The target was a thioredoxin family protein from a Thermoleophilia bacterium. Its binding site combined a helical face, the edge of a β-sheet and neighbouring loops, and the binder was a nanobody of 112 residues. The structures and binding effects described here, however plausible, were computed rather than measured.

Target sequence: MTSLAPTHTSAPTHTSTETRTATPLLLLFGSKTSGQARRLDGFVAHVVQRRHNHGTFRYRIVDIEDRPDLFDRFHVTDVPTLLVIDDGRVQGRLVGFHQPKAVEELLTPWLH

Starting nanobody: EVQLVESGGGLVQAGGSLRLSCVASGINIKYYLLAWYRQPPGNERDWVATISLYGTKLADSVKGRFTVSRDNAKNTLYLQMNSLEPEDTATYYCWDAEGLIWGQGTLVTVSS

Folding the sequences together gives this model.
Amino acid sequence: MTSLAPTHTSAPTHTSTETRTATPLLLLFGSKTSGQARRLDGFVAHVVQRRHNHGTFRYRIVDIEDRPDLFDRFHVTDVPTLLVIDDGRVQGRLVGFHQPKAVEELLTPWLH
Amino acid sequence: EVQLVESGGGLVQAGGSLRLSCVASGINIKYYLLAWYRQPPGNERDWVATISLYGTKLADSVKGRFTVSRDNAKNTLYLQMNSLEPEDTATYYCWDAEGLIWGQGTLVTVSS
């Protein structure tokens, strides 16, 4: 499963996937002392809970005090940062604070 | 395996109060976005409240009357419902945003 495939991914075969939406994992890298992280959490929560999309995304917060190792692993240097992980790969990234429209644009490929 | 089990529902007079509980197993609720939804008879599930590591949020229809909280030591999510109205009659469900897991629901009936 974990593919080291290039960013353009294989044309192919399994991904005839137009057929169905995968269940991507959203990771919000944050800090308990960051008001911007708390605000971005609210924007993501709003998308995943109210738009008939509560089955579309898995969502987890990664806090720097709890999991600094994951910050290193994912090369996250700014708080907040939102990653979209699908099929074992980072498919999208918002670095720093963004308004709700940017969050929706990031998530649009999976939204219903 | 992740499980969520709701309890505390029942029949209550308008103006009354109830506290719902959602006991989780298989996850540590501290790190997860959890939510309450409700399904009125004959209707779809509506979002009620969310709690994450970074805060809480309530639907406009219940602000000032409901409170969401958690007890990490008991791995339990709570919904405190005050000033209940007949329109609050529904089956209440808890939901885990990372696992996409629902509880079985607990029925709340508010009589006028």

Residues are numbered sequentially along each chain, without an antibody numbering scheme. At the start, the binder's CDR2 lay among target residues G30 to D41 and I61 to D63, its CDR3 ran beside target R58 to R60, and its framework met target Q49 and H54. Each mutant was made from the incumbent, the best design up to that point.

## Mutant 1

Carrying L53W and K57I in CDR2, the binder was predicted to bind far worse than the incumbent. Tryptophan kept the leucine's neighbours, target K32, I61 and D63, while isoleucine packed against target G42, which lysine had only grazed. These contacts did not explain the loss.

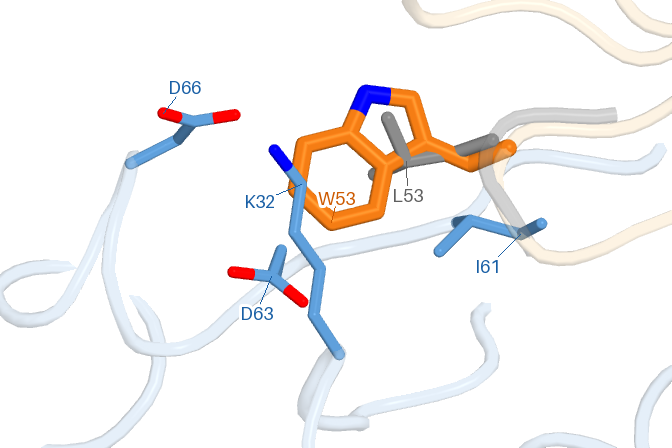
L53W beside target K32, I61 and D63, with the old side chain gray, the new one orange and target residues blue. Each close-up shows one of several predicted models, with close polar atoms joined by dashes; the text follows the consensus of the predictions, so the two can differ.

## Mutant 2

The computed effect of L33I in CDR1 and L53H in CDR2 was a large reduction in binding. The binder shifted: I33 left target A45 for R60 and I61, and H53 kept only target I61. Binder Y54 also lost its hydrogen bond to the target G30 backbone. The leucines' shapes may have helped seat both loops.

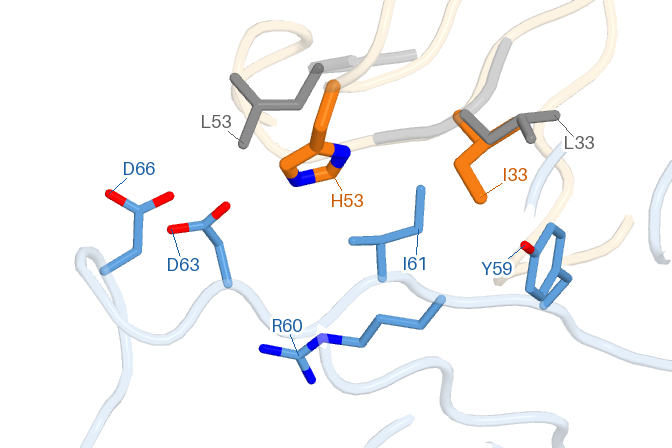
L33I and L53H near target Y59, R60, I61 and D63, with the old binder laid onto the new pose.

## Mutant 3

With E98Q and G99D in CDR3, predicted binding was better, and this mutant became the incumbent. Glutamine gave up the salt bridge to target R58 but kept the backbone hydrogen bond, while D99 made no lasting contact. Elsewhere, binder K30 gained a salt bridge to target D66, and binder Y31 paired its backbone with target I61. These CDR1 gains may have outweighed the lost charge pair.

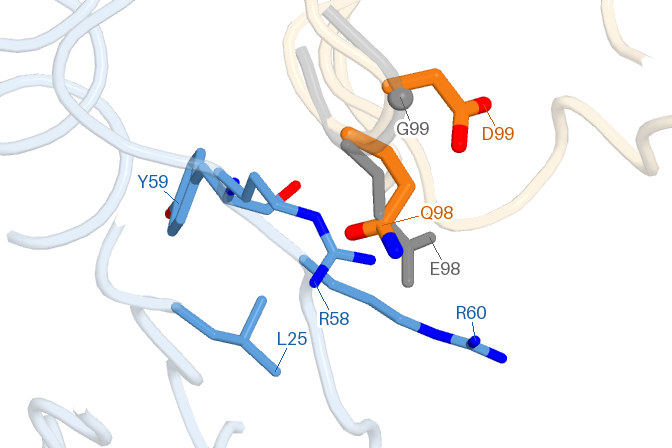
E98Q and G99D near target R58, Y59 and R60.

## Mutant 4

The variant with Y54H in CDR2 and A97G in CDR3 was predicted to bind much less tightly, and had no reliable pose. Binder Y54 had nestled among target G30, S31, K32, A37, R38, D41 and I61, hydrogen bonding to the G30 and S31 backbone and to D63. The shorter histidine probably could not span these partners, and glycine may have loosened the backbone pairing of binder A97 with target Y59.

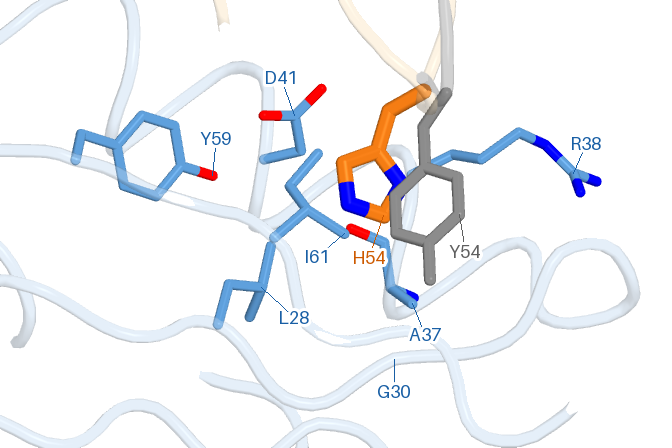
Y54H among target G30, A37, R38, D41 and I61, with the variant laid onto the earlier pose.

## Mutant 5

Introducing Y31S in CDR1 and L100A in CDR3 raised the predicted affinity, and both replacements were carried forward. Serine kept the backbone pairing with target I61 and exchanged packing on D66 for a hydrogen bond to R60. Alanine largely withdrew from target G55, F57 and R58. The new bond may have helped, and the leucine's packing appeared dispensable.

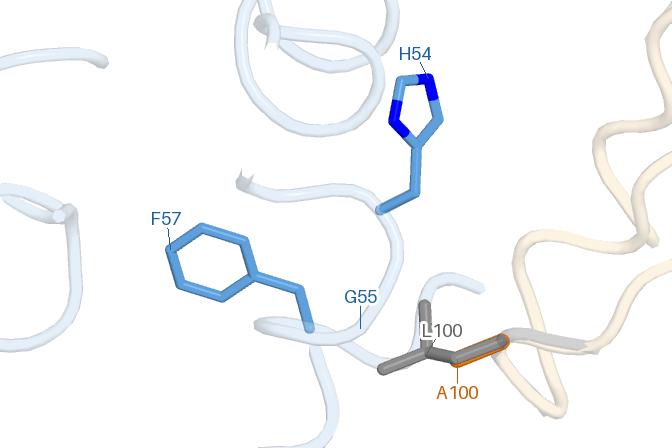
L100A near target H54, G55 and F57, with the old binder laid onto the new pose.

## Mutant 6

Carrying L33Y and Q98F, the binder was expected to bind far worse than the incumbent. F98 spread over target L25, Y59 and R60, but Y33 lost target A45. Binder S31 lost its pairing with target I61, and binder Y37 its hydrogen bonds to target Q49 and H54. A bulky ring at 33 may have disturbed more than the ring at 98 could repay.

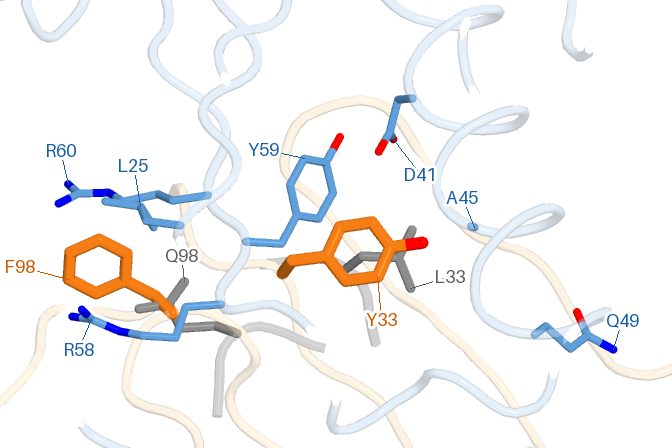
Q98F and L33Y near target L25, A45, Y59 and R60.

## Mutant 7

The modelled effect of S31W and W95Q was a steep fall in binding, with no dependable pose. Binder W95, in CDR3, had covered target V48, Q49 and H54, a broad surface that glutamine was unlikely to match. Tryptophan at 31 also removed the serine hydroxyl that had bonded to target R60.

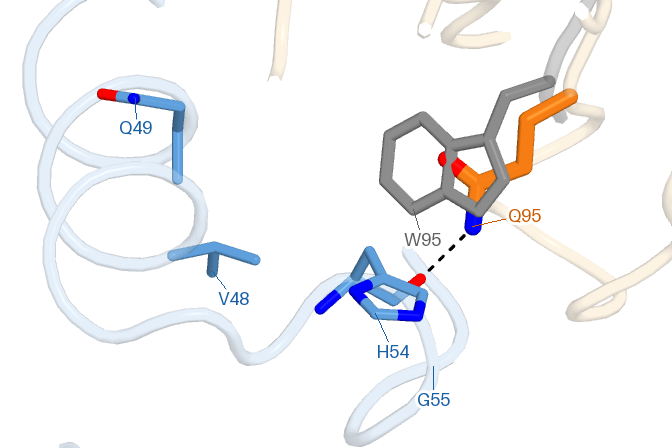
W95Q near target V48, Q49 and H54.

## Mutant 8

With L53I and Q98E, predicted binding was much poorer. E98 formed a salt bridge with target R60, but the binder moved, and the β-branched I53 touched only target I61. CDR1 lost its links to target D66, A45 and the I61 backbone. One new charge pair apparently could not offset the altered seating.

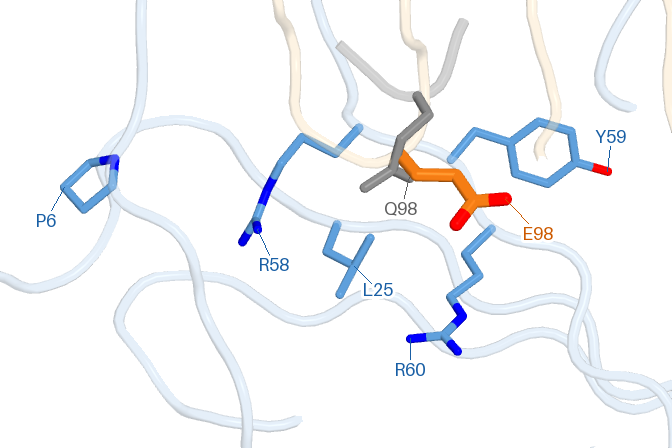
Q98E near target R58, Y59 and R60.

## Mutant 9

The L53R and A97D variant was computed to bind far less tightly, and could not be placed with confidence. Arginine might have paired with target D63, but it also brought positive charge toward target K32. Aspartate put a charge at the backbone pairing with target Y59, where shedding water could have been costly.

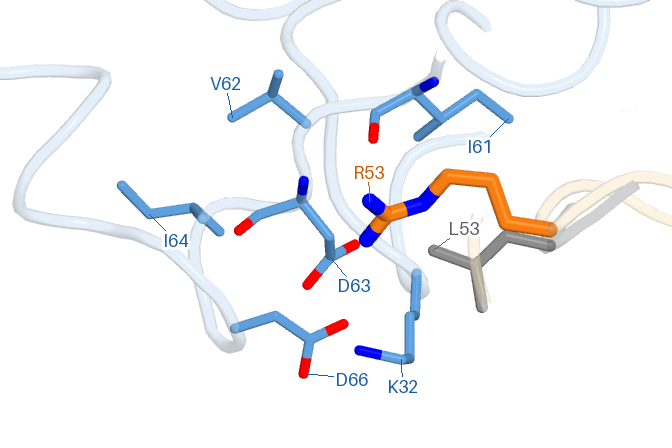
L53R near target K32, I61 and D63, with the variant laid onto the earlier pose.

## Mutant 10

Introducing Y54R and A97D sharply lowered the predicted affinity and left the pose uncertain. Although target D41 and D63 bordered the tyrosine's pocket, so did K32 and R38, and a flexible cation was probably a poor substitute for a flat ring. A97D, shared with the previous mutant, could also have been responsible.

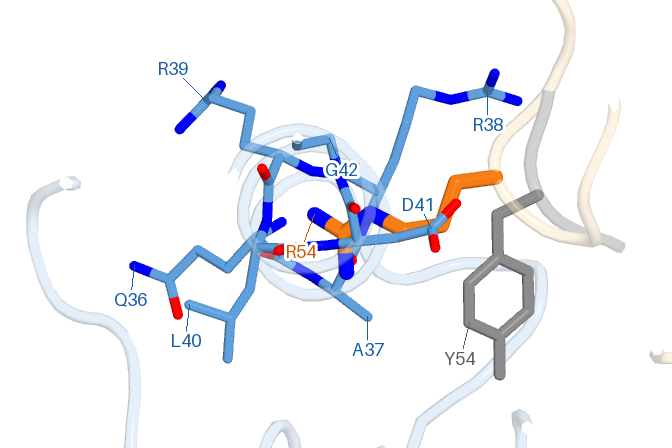
Y54R near target A37, R38 and D41, with the variant laid onto the earlier pose.

## Mutant 11

Carrying L33A and T50I, the binder was predicted to bind much more weakly. Alanine still met target Y59 but no longer reached A45. I50, in CDR2, packed on A45 instead, but lacked the threonine hydroxyl that had bonded to target Q49. CDR1 again lost its links to target D66 and I61, suggesting that moving bulk between these positions did not preserve the fit.

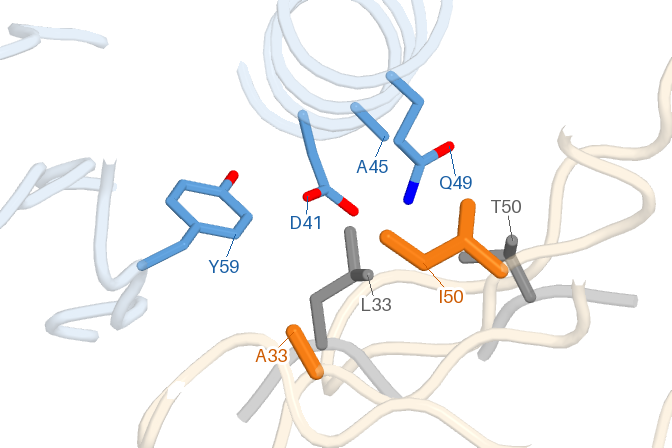
L33A and T50I near target A45, Q49 and Y59.

## Mutant 12

The computed effect of L53Q and Y54V was a large drop in binding, and no trustworthy pose emerged. Glutamine made the contact with target I61 more polar, while valine had neither the tyrosine's reach nor its hydroxyl. Together they probably stripped CDR2 of much of its grip.

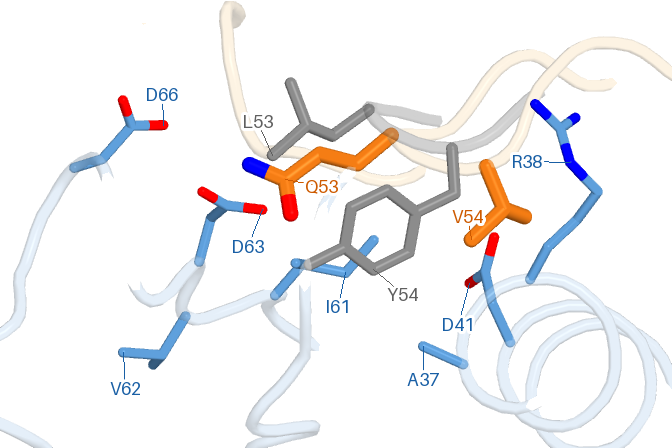
Y54V and L53Q near target A37, R38, I61 and D63, with the variant laid onto the earlier pose.

## Mutant 13

With S31D and W95T, binding was expected to be far poorer. Despite its complementary charge, D31 only brushed target R60 and I61, and T95 scarcely reached target H54. Binder A97 also lost its pairing with target Y59, so both backbone links to this strand were gone.

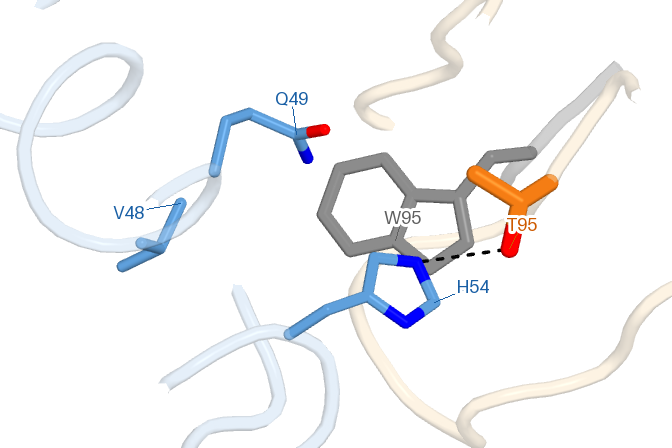
W95T near target V48, Q49 and H54.

## Mutant 14

The variant with Y54E and G55L in CDR2 was predicted to bind much less tightly, with no settled pose. Glutamate would have brought negative charge near target D41 and D63. Binder G55 had made no steady contact, but glycine may have permitted a turn that leucine strained.

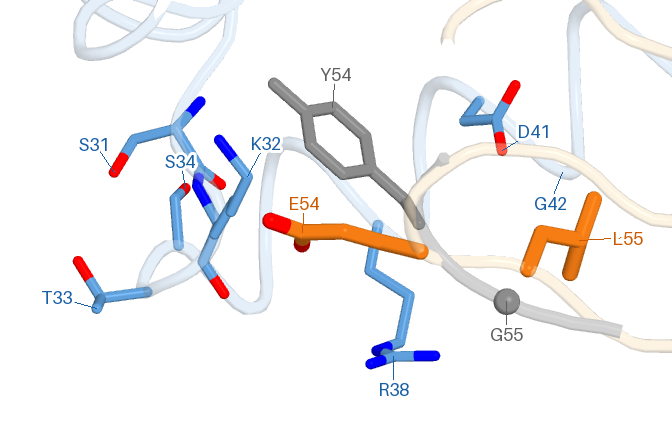
Y54E and G55L near target K32, R38 and D41, with the variant laid onto the earlier pose.

## Mutant 15

Introducing L33I and Y54W greatly lowered the modelled affinity, and the pose was again unreliable. Tryptophan was aromatic but wider than tyrosine and lacked its hydroxyl, so it may have fitted the pocket poorly. L33I, also present in mutant 2, confounded that reading.

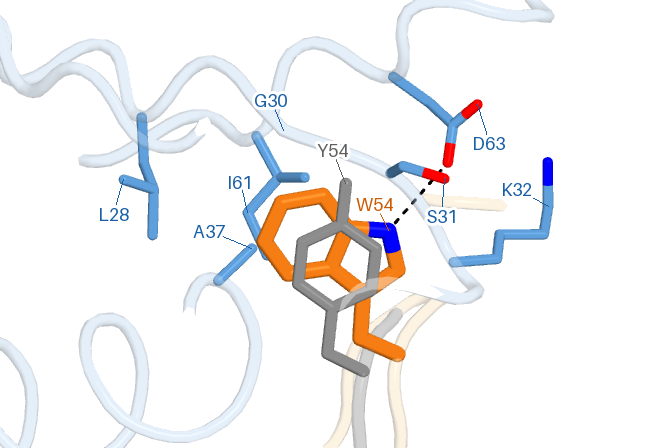
Y54W among target G30, S31, K32, A37, I61 and D63.

## Mutant 16

Carrying D99N and A100F, the binder was predicted to bind far worse, without a credible pose. Both original residues had only skimmed the target, so lost contacts did not explain the result. Phenylalanine may have crowded target H54 to F57, or the charge of binder D99 may have mattered near target R58.

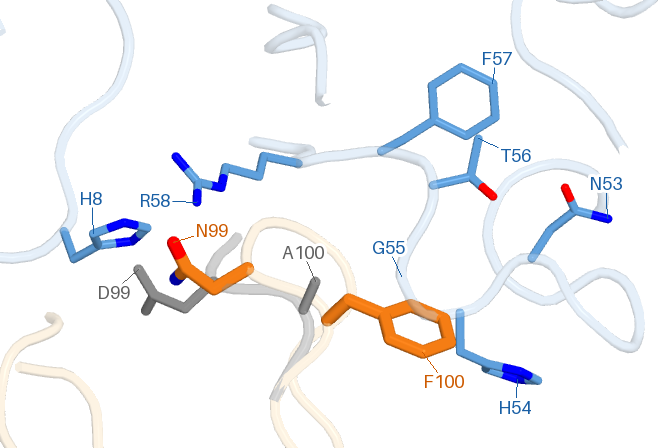
A100F and D99N near target H54, G55, F57 and R58, with the variant laid onto the earlier pose.

## Mutant 17

The computed effect of Y32N in CDR1 and Q98Y in CDR3 was improved binding, making this mutant the incumbent. N32 hydrogen bonded to target R60, which the tyrosine had hardly touched. Y98 lay across target L25, R58, Y59 and R60 and hydrogen bonded to R58. Either replacement could have supplied the gain. The similar packing of F98 in mutant 6 suggested that L33Y had been the liability there.

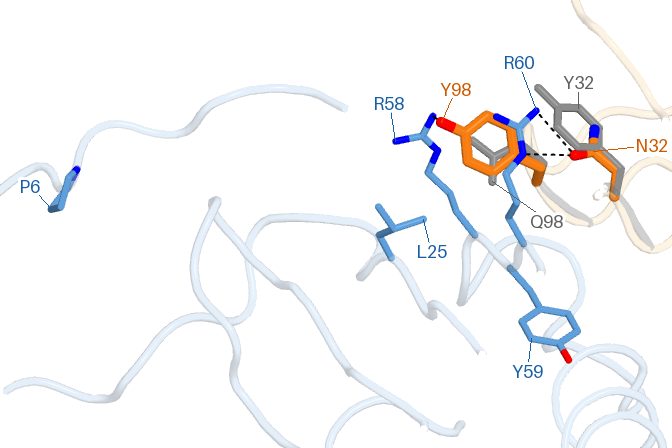
Q98Y and Y32N near target L25, R58, Y59 and R60.

## Mutant 18

With N32P and T50P, predicted binding was much poorer and the pose could not be established. The prolines removed the groups that had hydrogen bonded to target R60 and Q49, and their rigid rings may also have distorted the binder's backbone.

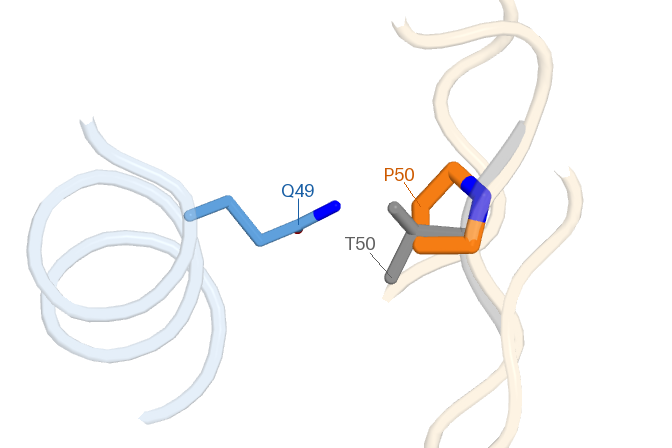
T50P near target Q49, with the variant laid onto the earlier pose.

## What the target favored

Mutant 17 was the best design overall, with a confidently modelled interface and far better predicted binding than the start. It carried Y31S, Y32N, E98Y, G99D and L100A.

Final nanobody: EVQLVESGGGLVQAGGSLRLSCVASGINIKSNLLAWYRQPPGNERDWVATISLYGTKLADSVKGRFTVSRDNAKNTLYLQMNSLEPEDTATYYCWDAYDAIWGQGTLVTVSS

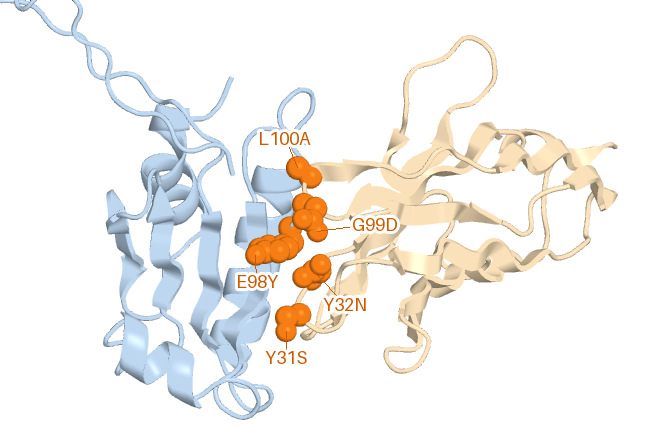
The final complex, with the target pale blue, the binder pale orange and the side chains that differ from the start as orange spheres.

Because replacements came in pairs, individual preferences remained inferences. The predictions favored keeping binder Y54 in the pocket bounded by target G30, A37, R38 and D63, with L53 beside it on target I61. They also favored binder L33 against target A45 and Y59, the hydroxyl of T50 at target Q49, and the broad ring of W95 over target V48, Q49 and H54.

Along the target strand from R58 to I61, the predictions favored backbone pairing through binder positions 31 and 97, small neutral polar side chains at 31 and 32 facing R60, and tyrosine at 98. Alanine sufficed at 97 and 100. The changes to avoid were those that accompanied large predicted losses: altering L33, L53, Y54 or W95, placing charge at 97 or a large ring at 100, and putting proline at 32 or 50. Complementary charge alone was a poor guide, and added contacts accompanied better predicted binding only when the binder's seating was preserved.